The target was the bifunctional adenosylcobalamin biosynthesis protein from Pseudomonadota, possibly a single domain of it: MKELILGGARSGKSAHAQRRAAASGLPVTVIVTGTAGDAEMAERIAHHRAARPVHWRVVEAPLELAAALRAHAAPGRCLIVDCLTLWLMNVIDGDFEAERRALLEALPGLPGEVLFVANEIGLGIVPLGAETRRFRDEAGRLNQDLAAACERVTFVAAGLPLVLKG

The starting binder was a nanobody of 119 residues: EVQLVESGGGLVQPGGSLRLSCAASGFALILYIISWVRQAPGKGLEWVSYISQGEGPTNYADSVKGRFTISRDNSKNTLYLQMNSLRAEDTASYYCARYNTYYRRFDVWGQGTLVTVSS

Folding the sequences together gives this model.
Amino acid sequence: MKELILGGARSGKSAHAQRRAAASGLPVTVIVTGTAGDAEMAERIAHHRAARPVHWRVVEAPLELAAALRAHAAPGRCLIVDCLTLWLMNVIDGDFEAERRALLEALPGLPGEVLFVANEIGLGIVPLGAETRRFRDEAGRLNQDLAAACERVTFVAAGLPLVLKG
Amino acid sequence: EVQLVESGGGLVQPGGSLRLSCAASGFALILYIISWVRQAPGKGLEWVSYISQGEGPTNYADSVKGRFTISRDNSKNTLYLQMNSLRAEDTASYYCARYNTYYRRFDVWGQGTLVTVSS
């Protein structure tokens, strides 16, 4: 079962995803999309793991998300992708259409439980040019594509979940 | 057109403070990893600090940790470097630079602003 968990900044969406994964009773792997550029980025990954149950596995996939999903999704396991929006920031200036297609092609047939965390884009940004508008448009499109592929969609506001689908 | 423009450099005594600014145009700073990098006269580039995309963390080189603070004002699309307890070895041209995560390189650089720490 695939679930998309949406929310704004500081909405509690990651905490909600963690509670959903814990409630499954399954072994959990968290795919983090943050960039680990040098040794000091490795400390950020370690801090991120400390905010989770200690037995949860953490996998870094800032660029190759589809490959990470295929490698780590399994029957009787739960995956959390944290987060799609940061992944988009990482790939938008590269061959984004190829990366988006690879992700969407990987979604059908993923085994086990898979939870995707994404920002509902409300950046509060003044339009600053074509790059900013493109990012907003592609984030919205990606969220729609994920919502169509997921059996469940939950919106989290102020720590409170609202089921939009499923 | 994508640009970064630094300002706020100048002459300051040891122990003093200075705040650098980096104004971005043509893109939103919040979408990118942005770094401060410096080059002392006759030396190579030295990474100073970065701020991550979105609500992500900041990080600092050991040589400046506890003295320098990087921050971002999203409403002004401007990056700052607050430099306290300045030392002679902080004398350098300071650049802000945008990191392209996909190609793993800095793809936009400012012109730099000179900081001189001298008695």

The site combined helices and loops. The nanobody lay against the target's nonpolar M41, L86, M89, V91 and F135, and formed hydrogen bonds with its N90, D93, E99 and E131. All structures and binding effects described here were computed, not measured. Numbering runs sequentially along each chain, without an antibody scheme. Every swap was made in the binder, and each design was built on and compared with the best so far, the incumbent.

## Design 1: N59F

N59, in CDR2, rested against target E40. There was reason to expect that N59F left binding neither stronger nor weaker. The phenylalanine only grazed target M41, apparently finding little surface to bury, and the starting design remained the incumbent.

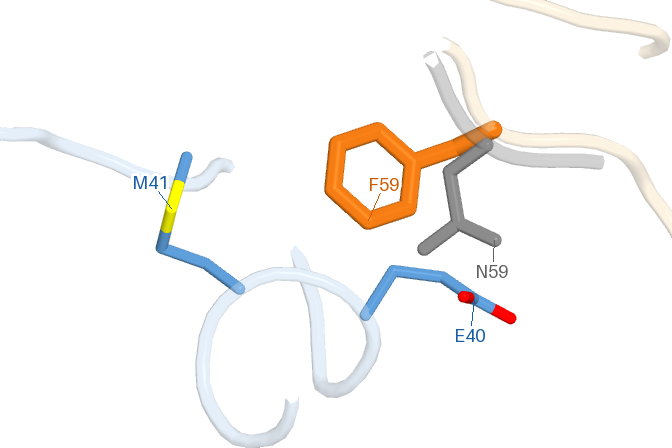
N59F near target E40 and M41, with the old side chain gray, the new one orange and target residues blue. Throughout, dashed lines are the polar contacts of just the one model drawn; only those that persist from model to model count as bonds in the text.

## Design 2: P57L+R104F

P57 in CDR2 lay against target R44, while R104 in CDR3 brushed target L63. With P57L+R104F, the binder was predicted to grip far more loosely than the incumbent. No reliable pose emerged, so contacts could not explain the loss, and both swaps were dropped.

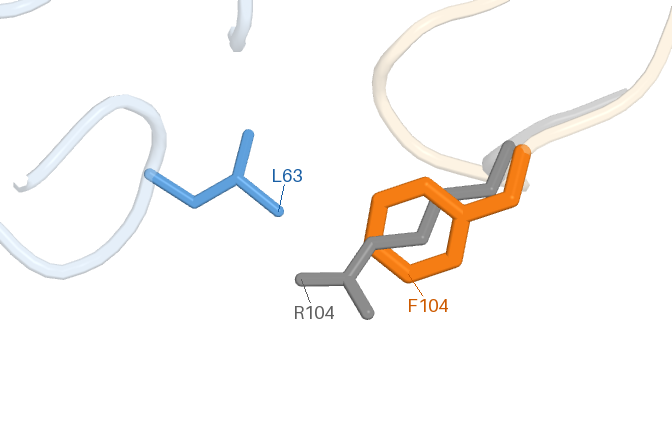
R104F, overlaid on the incumbent's pose, beside target L63.

## Design 3: F27L+Y32H

In CDR1, F27 skimmed target E131 and T132, and Y32 hydrogen-bonded to target D93 and E131. F27L+Y32H made for an essentially unchanged binder in the predictions. The pose shifted, and H32 kept only the bond to E131, which L27 grazed. New contacts from binder A28 and L31 to E131 may have offset the losses. The incumbent stayed.

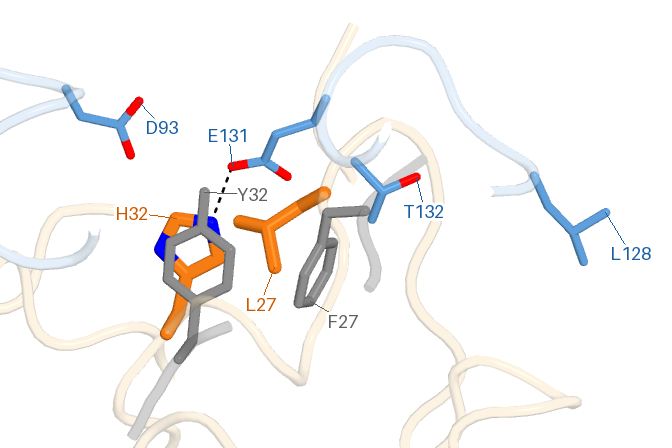
F27L+Y32H with target D93, L128, E131 and T132.

## Design 4: T101V

T101 in CDR3 sat against target T35 and N90. Predicted affinity improved with T101V, and this design became the incumbent. Valine kept both contacts, and binder Y99 now touched target G37. Valine resembles threonine in shape but has a methyl in place of the hydroxyl, so the swap probably spared the cost of burying a polar group that made no bond to the target.

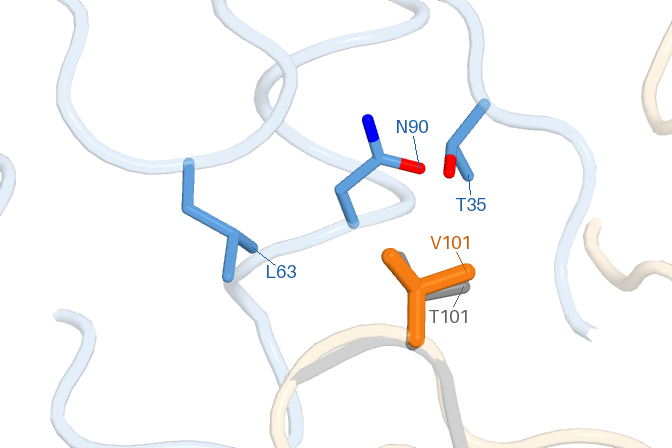
T101V with target T35, L63 and N90.

## Design 5: G54L+Y102W

G54 in CDR2 had no lasting target contact. Y102 in CDR3 lay on target V91, G94 and D95, with a backbone hydrogen bond to N90. When G54L+Y102W was evaluated, the result was a tighter predicted binder, and both swaps were carried forward.

L54 reached target T85, L86, M89 and I125, a largely nonpolar patch well suited to leucine. W102 lacked the backbone bond but spread its larger ring to target L63 and E99 as well. Binder E55 and N100 also gained hydrogen bonds, to the target's R10 backbone and D93 respectively. Added burial plausibly drove the gain, though neither swap was tested alone.

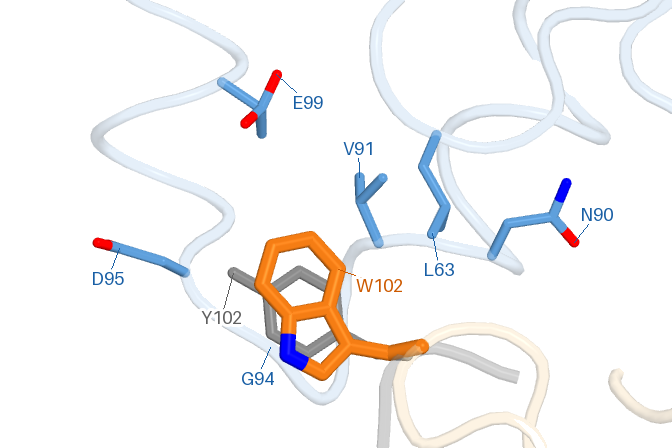
Y102W among target L63, N90, V91, G94, D95 and E99.

## Design 6: Y50S+N100D

Y50 in CDR2 covered target M41 and I45, and N100 held its bond to target D93. There was reason to expect weaker binding from Y50S+N100D, and the pair was discarded. In a shifted pose, the small serine scarcely reached M41, while D100 put a negative charge beside D93. Lost packing and repulsion could each have contributed.

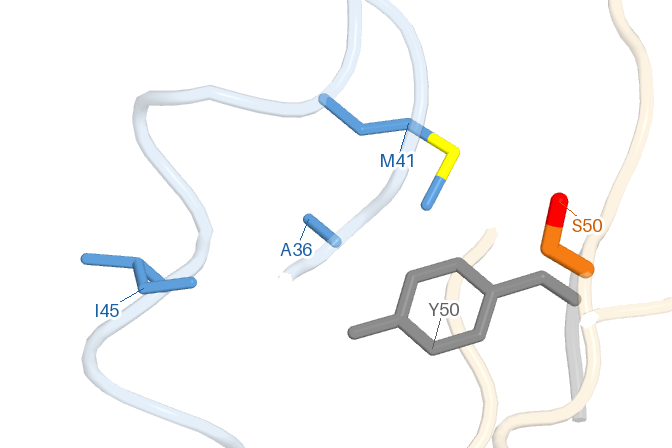
Y50S facing target A36, M41 and I45.

## Design 7: Y99K+V101I

Y99 touched target G37, and V101 by now contacted target L63 as well as T35 and N90. Once Y99K+V101I was made, the modelled grip was looser than the incumbent's, so neither swap was kept. K99 still met G37, but I101 lost L63, the pose moved, and N100 lost its bond to target D93. Isoleucine may have fitted less well, although the lysine could equally have been responsible.

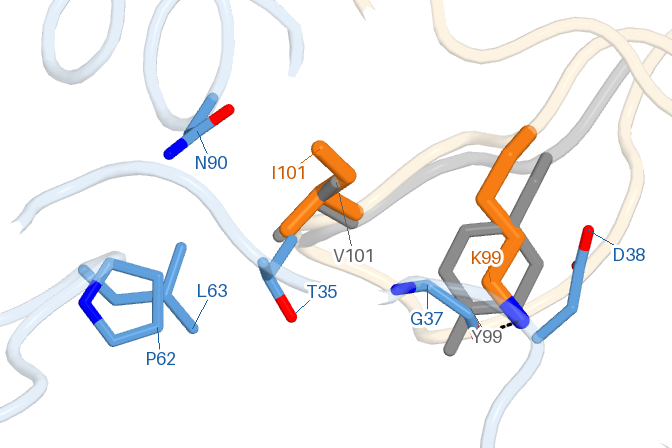
Y99K+V101I with target T35, G37, L63 and N90.

## Design 8: Y50L+L54F

Y50 lay over target M41 and I45, and L54 occupied the patch around target M89. Y50L+L54F made for a far worse predicted binder and was set aside. L50 merely brushed target A36, and F54 retained T85 and L86 but lost M89 and I125. The pose shifted, breaking Y32's bond to target D93. Both positions stayed hydrophobic, which suggested that shape mattered too.

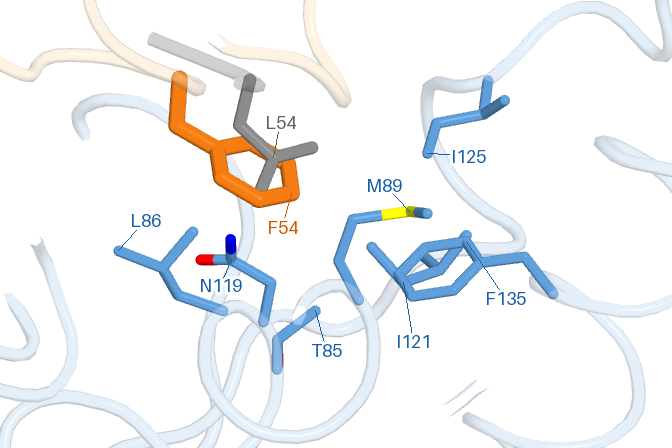
L54F with target T85, L86, M89 and I125.

## Design 9: F27W+Y99F

F27 lightly touched target E131, and Y99 rested on target G37. Predicted affinity declined with F27W+Y99F, leaving the incumbent in place. W27 made a backbone hydrogen bond with target L128, F99 stayed on G37, and binder R98 gained a salt bridge to E131. These contacts did not account for the decline.

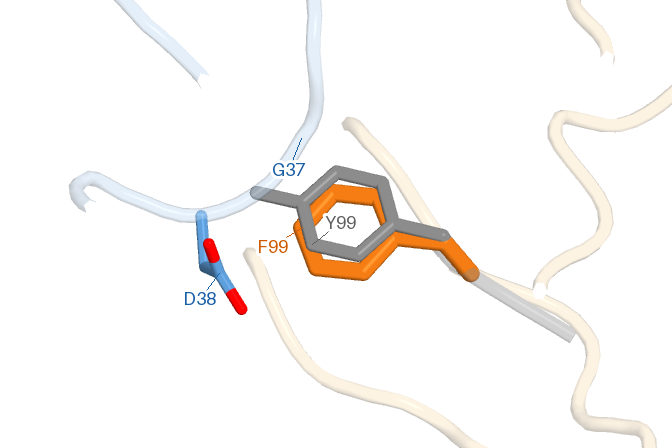
Y99F beside target G37 and D38.

## Design 10: E55R+W102H

E55 in CDR2 touched target A9 and bonded to the R10 backbone, while W102 spanned the surface from target L63 to E99. Evaluation of E55R+W102H gave a far looser predicted binder, which was not retained. R55 brought positive charge close to target R10 and K13, the smaller H102 touched only G94, and the pose shifted. Repulsion and reduced burial were both plausible causes.

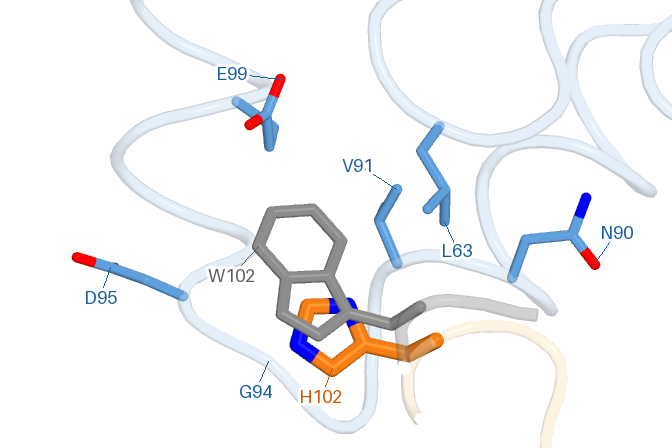
W102H with target L63, V91, G94, D95 and E99.

## Design 11: A28D+Y99W

A28 in CDR1 grazed target E131 and T132, and Y99 met target G37. A28D+Y99W was expected to weaken binding, and the incumbent stood. D28 contacted target L128 and hydrogen-bonded to T132, W99 extended to target D38, and E55 lost its bond to the R10 backbone. The new contacts may not have repaid the cost of stripping water from an aspartate, though the cause was uncertain.

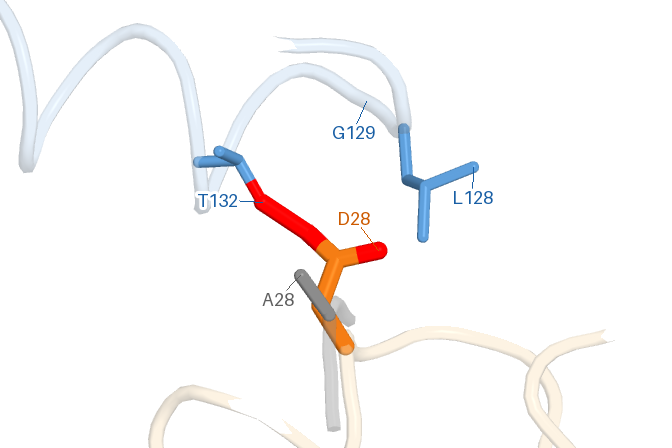
A28D near target L128, G129 and T132.

## Design 12: L31Q+R104S

L31 in CDR1 nestled against target M89 and F135, whereas R104 had no persistent target contact. With L31Q+R104S, the computed grip was far looser, and both swaps were abandoned. No pose could be assigned with confidence. A polar glutamine would suit that hydrophobic surface poorly, but design 2 had also lost its pose with R104 replaced, so the arginine may have supported the binder's own structure.

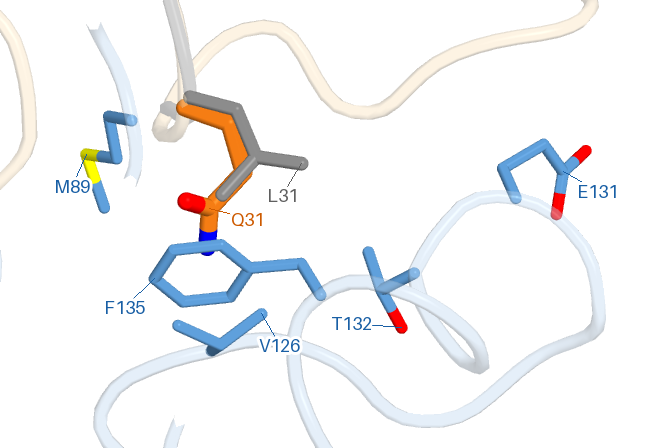
L31Q, overlaid on the incumbent's pose, near target M89, V126 and F135.

## Design 13: E55G+V101Y

E55 contacted target A9 and R10, and V101 sat among target T35, L63 and N90. E55G+V101Y made for a worse binder by prediction and was not adopted. G55 hardly touched R10. Y101 hydrogen-bonded to the target backbone at G34, T35 and A36 and reached P62, but lost L63, while binder I33, L54 and W102 each lost a contact. The bulky ring may have disturbed the surrounding packing.

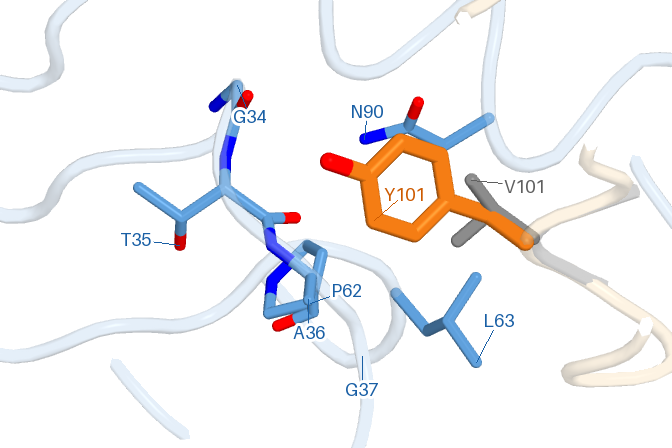
V101Y with target G34, T35, A36, P62, L63 and N90.

## Design 14: A28Y+E55G

A28 lay at the edge of target E131 and T132, and E55 bonded to the target's R10 backbone. Predicted affinity fell steeply with A28Y+E55G, and the incumbent was kept. G55 made no stable contact. Y28 lay against target I125, L128 and T132 and bonded to the V126 backbone, but the pose moved, and binder Q53 and L54 both lost target M89. The tyrosine may have gained peripheral contacts at the expense of central ones.

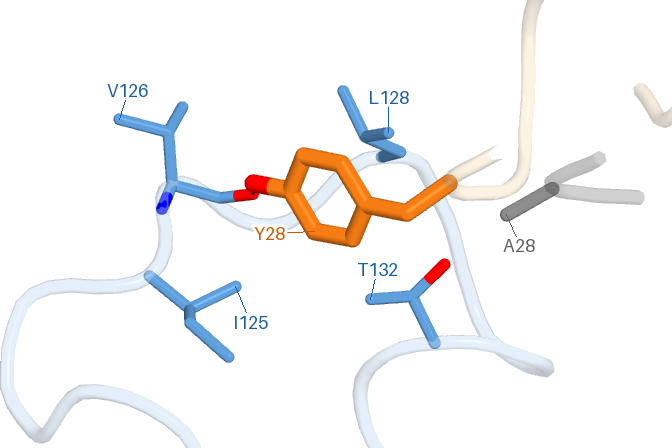
A28Y with target I125, V126, L128 and T132.

## Design 15: P57I+T58S

In the incumbent, neither P57 nor T58 of CDR2 contacted the target consistently. When P57I+T58S was evaluated, the binder was predicted to be tighter, and it became the incumbent. I57 settled against I45 and H48 on a target helix, while S58 remained out of contact. The new packing was the likelier cause, although an effect of serine on the loop could not be excluded. The gain came despite L54 losing target T85 and E55 losing A9 and R10, suggesting that those contacts were dispensable.

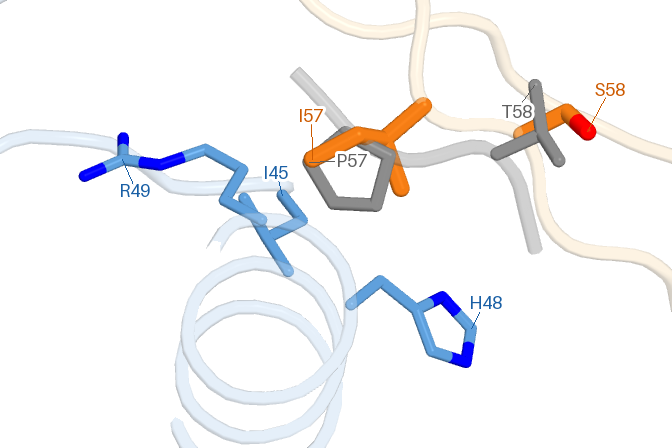
P57I+T58S beside target I45, H48 and R49.

## The resulting design

The best design overall carried G54L+P57I+T58S+T101V+Y102W. It had a confidently modelled interface and was predicted to bind far better than the start.

Its sequence was: EVQLVESGGGLVQPGGSLRLSCAASGFALILYIISWVRQAPGKGLEWVSYISQLEGISNYADSVKGRFTISRDNSKNTLYLQMNSLRAEDTASYYCARYNVWYRRFDVWGQGTLVTVSS

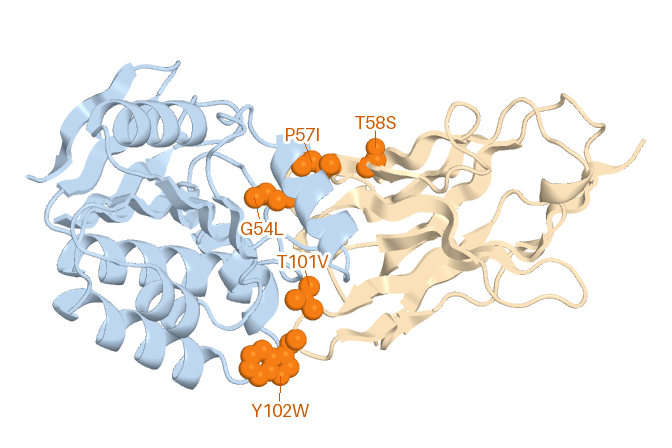
The whole final complex, with the target pale blue, the binder pale orange and side chains that differ from the start as orange spheres.

## What the target asks of a binder

The predictions favored well-fitted nonpolar side chains on three surfaces. Binder L31 and L54 covered the patch around target M89, and binder Y50 and I57 covered the helix bearing M41, I45 and H48. In CDR3, a compact valine at 101 suited target T35, L63 and N90, with a broad tryptophan at 102 across V91, G94, D95 and E99. Neutral hydrogen-bonding residues completed the interface, with binder Q53 meeting target N90, and Y32 and N100 meeting D93.

The predictions disfavored designs that placed an acid near target D93 or a base near R10 and K13, shrank binder positions 50 or 102, enlarged 28, 54 or 101, made 31 polar, or replaced Y99 or R104. These cautions all came from paired swaps and are therefore tentative. Additional hydrogen bonds did not reliably improve predicted binding, whereas added nonpolar packing that preserved the pose accompanied each gain.